# Side-chain replacements in a minibinder against a winged helix protein

The target was a winged helix DNA-binding domain-containing protein from Actinomycetes, or possibly one domain of it.

Target sequence: MTTKSGAPDPDVLEPDEAFGTLPKLKLAAFLAGCAEAEFGTVAETCAIAGPTLSKAATALEEAGYVRIRKGHVGRRPRTWLSLTAEGRTAFDRHLAALARLTEAGRAQAENVQQ

Starting binder sequence: DDDDEEELEELIMKILIALAVKLFKDAENLDIESIIEQFKKLKEIAKSFLSGKNYNFFKKLANFYKKKIIKKKKKKQ

Here is the predicted structure of the unmutated complex.
């Protein structure tokens, strides 16, 4: 009896809870398309309220997945957001895990509802 | 019911985002016409399943990815 067929595989992981809410997922997806983005640009482009975006960015920074760079343009404070290398890798794994769950869920739905 | 519909929409949203990101990362292997068509198909699916706010985000993300890919490919040509 092989006990590993139902256990997590290091190469096929469960979804990462760091990306578990839509604001976190949206932020990660936008940053995946660029090297770095200014906070206001992300909020405006993604239609994410500033407080919500700040909370998501802080949560991903705590996970090691987002870098928050603070600075100035002239004397005006500015904040830039980027995915770390670890964040980009984790995000790719998260998306793969979601794809795997949706295939398993679709197959089960077809079996049960028919 | 309302909770089940909201949970299903959130799952669909996550899947669509994953597909858009995968298309963005894999676009080097596609010509521009294929890129436009595939993002169009993703947006059509999103319109069918997502509410206004979620659809608006997905549309903006897909257009952002599409524009970046096309701009990058034209520079290489």
């Amino acid at each position: 009896m092989t006990t590993k067929s139902g256990a997590p595989d290091p190469d096929v992981l469960e979804p990462d809870e760091a990306f578990g809410t839509l604001p976190k997922l949206k932020l990660a997806a936008f940053l995946a398309g660029c090297a770095e983005a200014e906070f206001g640009t992300v909020a405006e482009t993604c239609a994410i309220a500033g407080p919500t975006l700040s909370k998501a960015a802080t949560a991903l920074e705590e996970a090691g997945y987002v870098r928050i760079r603070k600075g100035h343009v002239g004397r005006r404070p500015r904040t830039w957001l980027s995915l770390t290398a670890e964040g980009r890798t984790a995000f790719d794994r998260h998306l793969a895990a979601l794809a795997r769950l949706t295939e398993a869920g679709r197959a089960q739905a077809e079996n049960v509802q028919q | 019911d309302d909770d089940d519909e909201e949970e299903l929409e959130e799952l669909i949203m996550k899947i669509l985002i994953a597909l858009a990101v995968k298309l963005f990362k894999d676009a080097e292997n596609l010509d521009i016409e294929s890129i436009i068509e595939q993002f169009k198909k993703l947006k059509e699916i999103a319109k069918s399943f997502l509410s206004g706010k979620n659809y608006n985000f997905f549309k903006k993300l897909a257009n952002f990815y599409k524009k970046k890919i096309i701009k990058k490919k034209k520079k290489k040509q």

All structures and outcomes here were computed by a prediction model, and nothing was measured experimentally.

1. The first mutant changed alanine 18 to isoleucine and valine 21 to serine in binder helix 1, and the modelled interaction got much stronger. Ala18 had touched only target Leu95, whereas Ile18 also reached Leu25 and Leu98. Ser21 kept valine's contacts with target Phe91 and Leu95. Fuller packing among the leucines was a plausible cause, though neither replacement was tested alone. This became the working design.

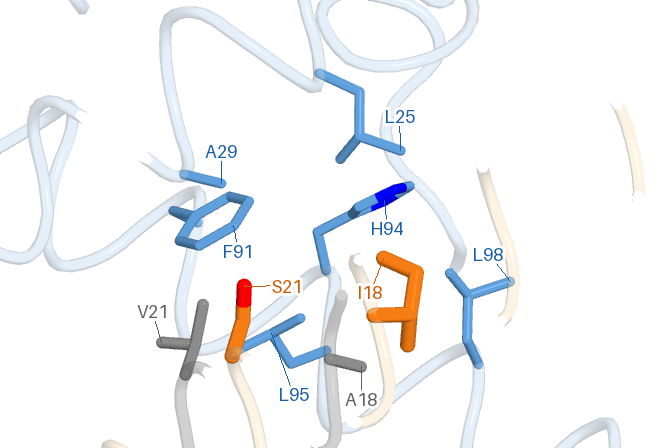
Alanine 18 to isoleucine and valine 21 to serine near target Leu25, Phe91, Leu95 and Leu98, with old side chains gray, new ones orange and target residues blue. Only one of the repeated predictions is pictured each time, with dashes for its possible hydrogen bonds; the text goes by what most predictions agree on, which may be fewer bonds.

2. With isoleucine 17 to leucine and, in helix 3, lysine 60 to arginine, the modelled interface deteriorated sharply. Leu17 still met target Leu25, and Arg60 settled against target Thr45, which lysine had only grazed. Despite gains elsewhere, binder Lys14 lost its hydrogen bond to the target's Gly20 backbone and Ile18 left target Leu25, suggesting that helix 1 had shifted.

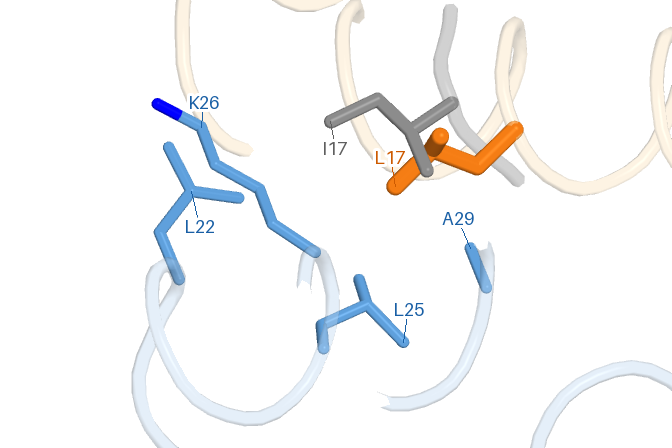
Isoleucine 17 to leucine, with target Leu22, Leu25, Lys26 and Ala29.

3. Glutamate 10 to leucine, paired with lysine 60 to asparagine, came out behind in the prediction. Position 10, in helix 1, stayed against target Leu22, and Asn60 gained a hydrogen bond to the target's Thr45 backbone. These contacts did not explain the decline.

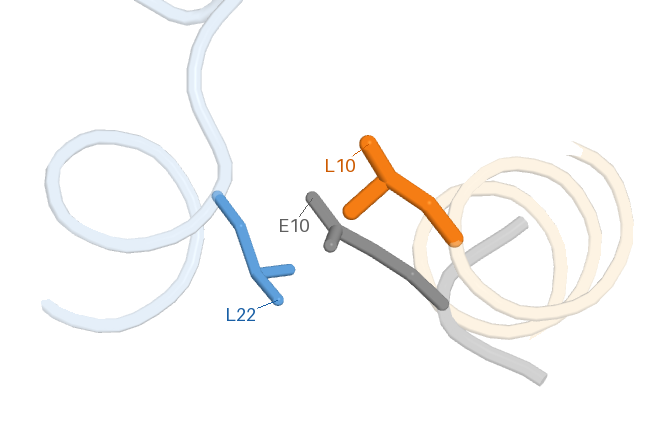
Glutamate 10 to leucine beside target Leu22.

4. For isoleucine 18 to arginine with leucine 61 to tyrosine, the predicted effect was strongly negative. The model could not place the binder reliably. Arginine may have brought charge among the target leucines, or tyrosine may have crowded the spot where Leu61, in helix 3, had met target Ala29.

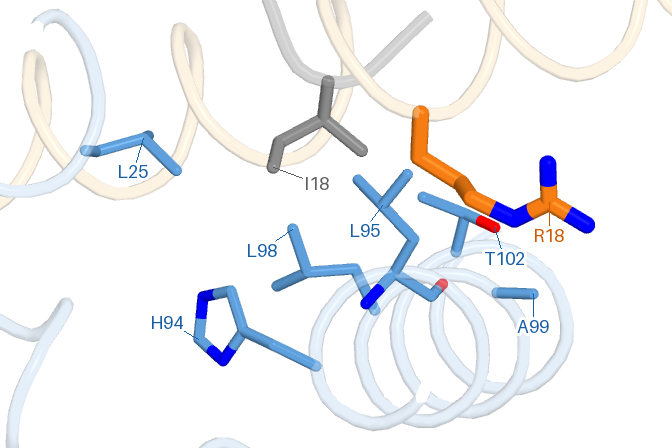
Isoleucine 18 to arginine, with target Leu25, Leu95 and Leu98.

5. Combining glutamate 10 to leucine with phenylalanine 64 to tyrosine made the modelled interaction much weaker, and the binder's position became uncertain. Phe64, in helix 3, had lain against target Phe30, Gly33 and Cys34. An added hydroxyl may have fitted poorly there, but its effect could not be separated from that of Leu10.

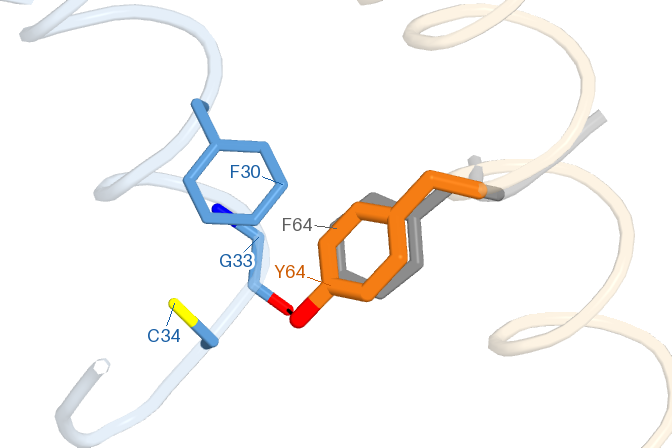
Phenylalanine 64 to tyrosine, with target Phe30, Gly33 and Cys34.

6. On changing lysine 14 to arginine in helix 1, the modelled interface deteriorated. Lysine had hydrogen-bonded to the backbone of Gly20, in a target loop, while lying along Thr21, Leu22 and Leu25. Arginine kept only Leu25, so positive charge alone was apparently not enough.

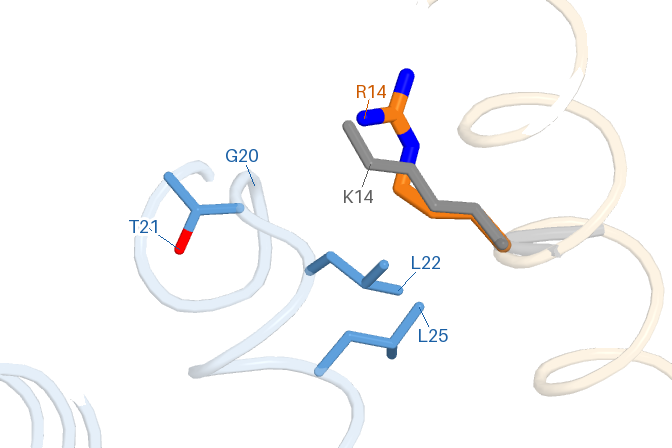
Lysine 14 to arginine, with target Gly20, Thr21, Leu22 and Leu25.

7. The mutant carrying lysine 14 to serine came out far behind in the prediction. Serine lost the hydrogen bond and only brushed target Leu22 and Leu25. Taken with arginine, this suggested that the site needed both lysine's reach and its slender shape.

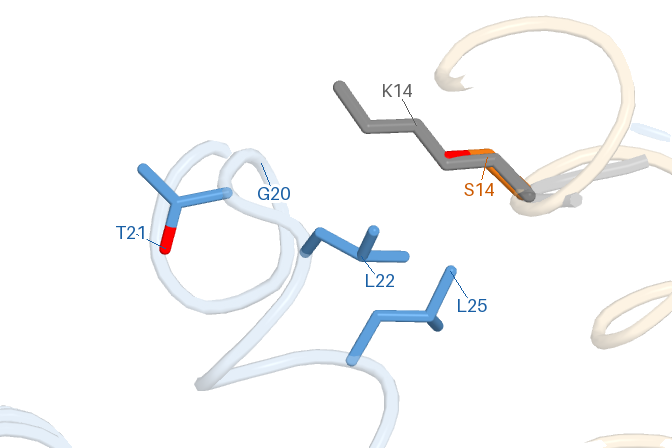
Lysine 14 to serine, with target Gly20, Thr21, Leu22 and Leu25.

8. With phenylalanine 64 to leucine, the modelled interface improved. Leucine gave up target Cys34 but kept Phe30 and Gly33, and binder Tyr65 came to rest on Gly33 too. The smaller side chain may have let helix 3 sit more snugly. The working design took on this replacement.

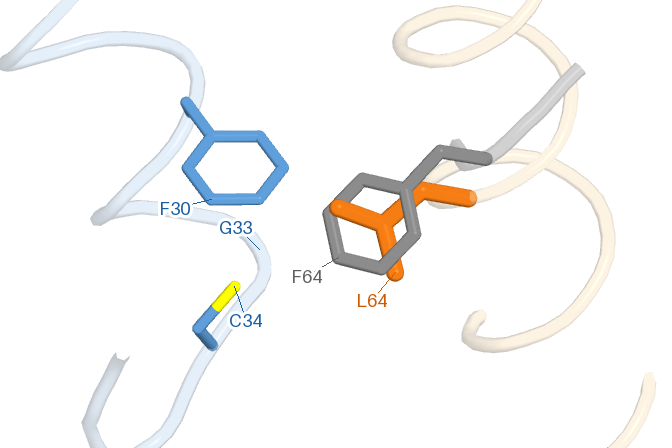
Phenylalanine 64 to leucine, with target Phe30, Gly33 and Cys34.

9. Serine 21 to isoleucine, together with leucine 61 to tyrosine, had a large negative predicted effect, leaving no trustworthy arrangement of the complex. Both added bulk, at sites facing target Phe91 and Leu95, and Ala29, respectively. Tyr61 had also featured in mutant 4, making it a suspect without clearing Ile21.

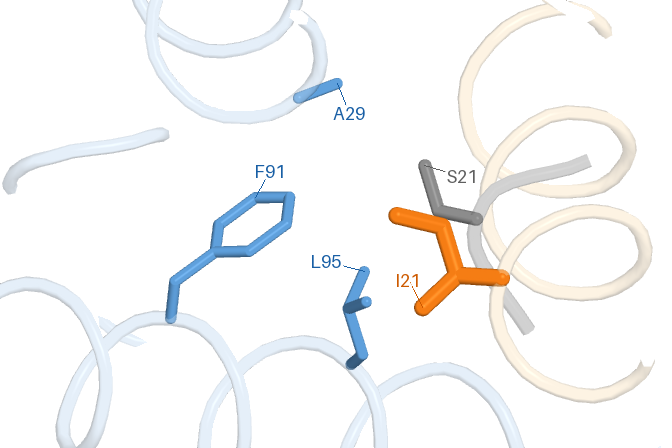
Serine 21 to isoleucine, with target Ala29, Phe91 and Leu95.

10. This mutant combined glutamate 10 to serine, methionine 13 to tryptophan, lysine 53 to arginine and leucine 64 to isoleucine, and the modelled interaction got far weaker. The original residues had touched target Leu22 (positions 10 and 13), Ala47 (53), and Phe30 and Gly33 (64). Without a dependable structure, no single cause could be identified.

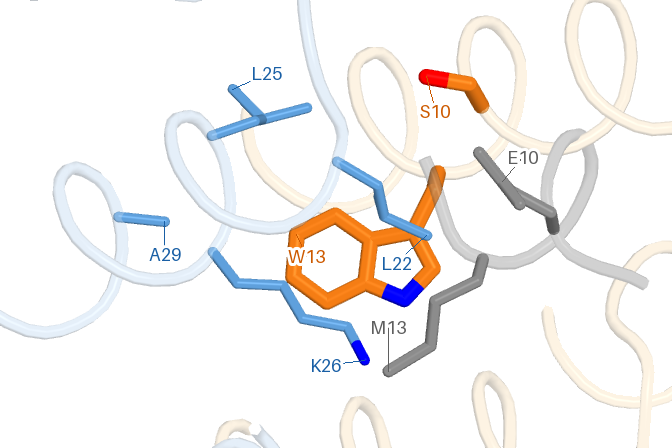
Methionine 13 to tryptophan and glutamate 10 to serine, with target Leu22, Leu25 and Lys26.

11. After leucine 61 to isoleucine alone, the modelled interface deteriorated greatly. The side chain traded its contact with target Ala29 for one with Phe30. Isoleucine matches leucine in size but branches nearer the backbone, so shape seemed decisive, a reading also compatible with the Tyr61 mutants.

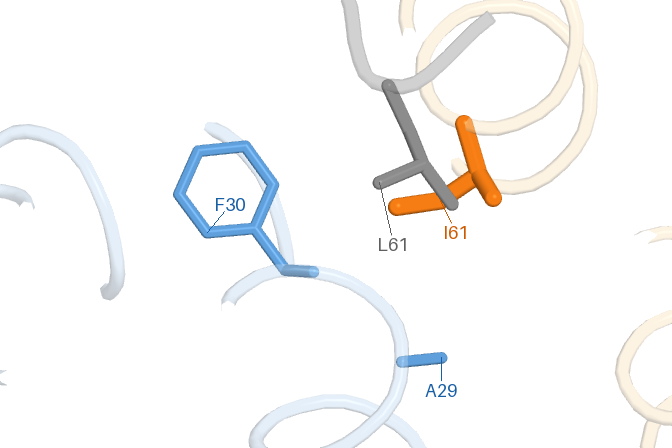
Leucine 61 to isoleucine, with target Ala29 and Phe30.

12. Lysine 22 to isoleucine, in helix 1, left the modelled interaction about the same. Isoleucine rested on target Leu95 and Ala99, which lysine had scarcely reached, yet the extra nonpolar contact brought no evident benefit. The working design kept lysine.

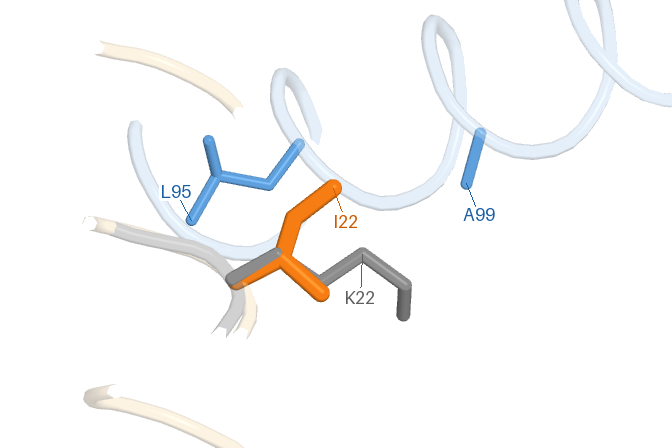
Lysine 22 to isoleucine, with target Leu95 and Ala99.

13. The predicted effect of glutamate 10 to tyrosine was negative. Tyrosine still touched target Leu22, but binder Ile18 lost its contact with target Leu95. The ring may have nudged helix 1, although no mutant that removed Glu10 had fared well, whatever the new residue's size.

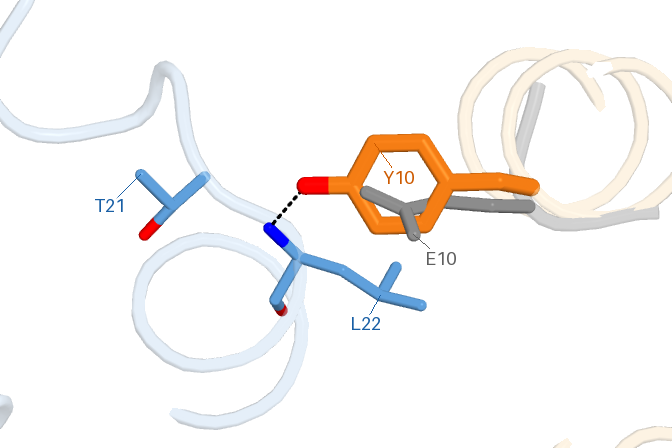
Glutamate 10 to tyrosine, with target Thr21 and Leu22.

14. Changing lysine 25 to arginine in helix 1 and lysine 68 to arginine in helix 3 made little difference to the prediction. Arg25 stayed against target Asp92 but lost lysine's salt bridge, hinting that this charge pair was dispensable. Arg68 preserved the hydrogen bond to the target's Gly33 backbone. Neither was carried forward.

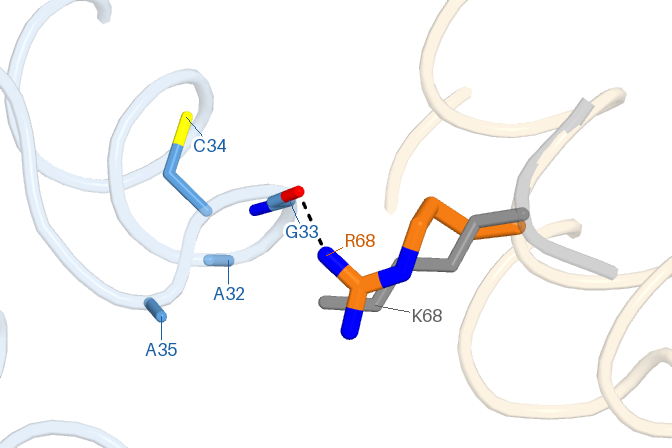
Lysine 68 to arginine, with target Ala32, Gly33 and Cys34.

15. A mutant with isoleucine 17 to phenylalanine, lysine 25 to arginine, lysine 53 to leucine and lysine 68 to arginine came out far behind in the prediction. Its placement was unreliable. Since the arginine pair had been tolerated, suspicion fell on positions 17 and 53, which had faced target Leu25 and Ala47.

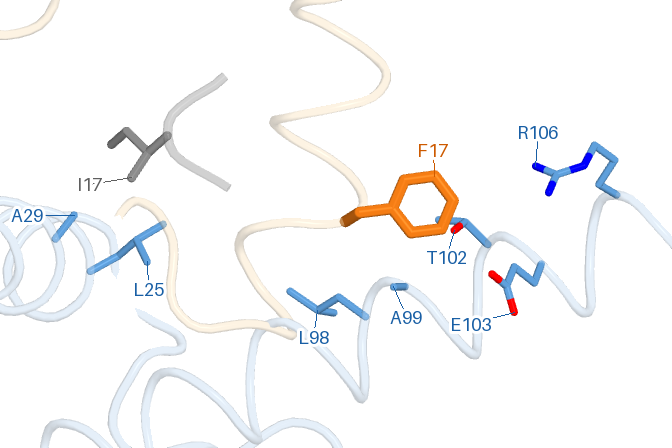
Isoleucine 17 to phenylalanine, laid onto the earlier design's pose, with target Leu25, Ala29 and Leu98.

16. Phenylalanine 24 to tryptophan, lysine 53 to aspartate, phenylalanine 57 to alanine and leucine 64 to isoleucine together made the modelled interaction much weaker. No credible complex emerged. Alanine removed a ring that had lain against target Lys26 and Cys46, while tryptophan added bulk opposite Gly33, but any of the replacements could have contributed.

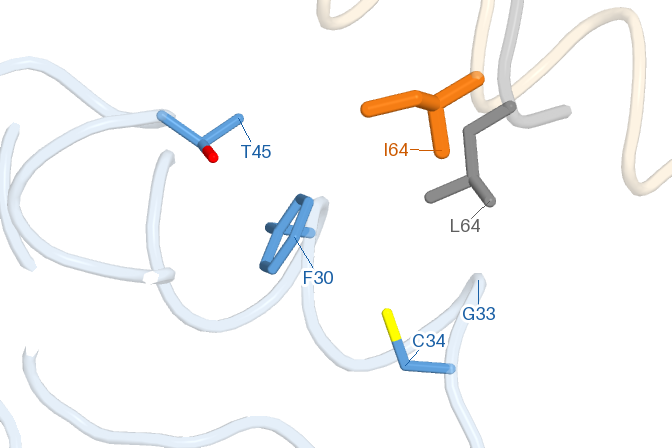
Leucine 64 to isoleucine, laid onto the earlier design's pose, with target Phe30, Gly33 and Cys34.

17. With methionine 13 to leucine, lysine 25 to phenylalanine, glutamate 28 to aspartate and asparagine 56 to lysine, the modelled interface improved. Phe25 exchanged the salt bridge for broad packing against target Ala32, Arg88, Phe91, Asp92 and Leu95. Leu13 kept methionine's contact with target Leu22, and positions 28 and 56 made no lasting contact before or after. The ring was the likeliest contributor, though never tested alone, and the gain came despite binder Asp26 now lying near the like-charged target Asp92. All four replacements joined the working design.

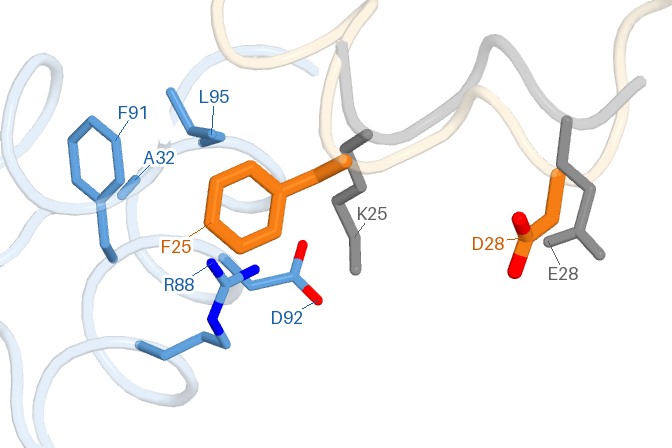
Lysine 25 to phenylalanine and glutamate 28 to aspartate, with target Ala32, Arg88, Phe91, Asp92 and Leu95.

Mutant 17, which retained Ile18, Ser21 and Leu64, was the best overall, finishing far ahead of the start with a confidently predicted interface.

Final binder sequence: DDDDEEELEELILKILIILASKLFFDADNLDIESIIEQFKKLKEIAKSFLSGKNYKFFKKLANLYKKKIIKKKKKKQ

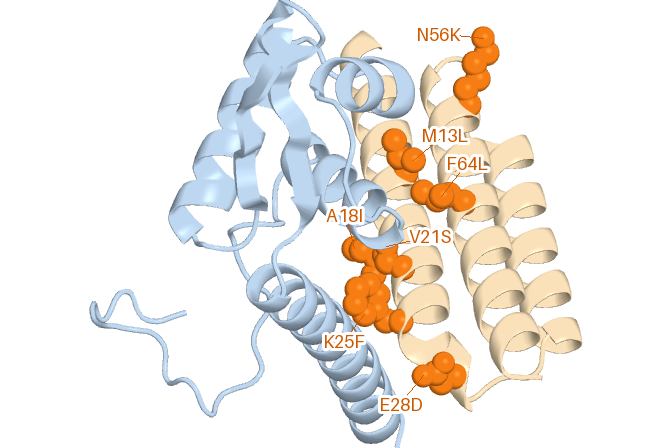
The final complex, with the target pale blue, the binder pale orange and side chains that differ from the start as orange spheres.

Against this target, the predictions favored well-fitted nonpolar side chains on its helices and hydrogen bonds to its loop backbone. In binder helix 1, that meant Ile17 and Ile18 on the target's leucine patch, Leu13 against Leu22, and a small Ser21 and aromatic Phe25 by Phe91 and Leu95, though these preferences came from combined replacements. Lys14, reaching the target's Gly20 backbone, was directly supported, and Glu10 was best left alone.

In helix 3, the predictions favored leucine at 61 against target Ala29 and at 64 against Phe30 and Gly33. Phe57 supplied further packing, while Tyr65 and Lys68 hydrogen-bonded to the target backbone. The clearest things to avoid were arginine or serine at 14, isoleucine at 61 and tyrosine at 10. Tyrosine at 61, isoleucine at 64 and replacements at 17 or 53 appeared only in poorly performing combinations, and so remained suspect.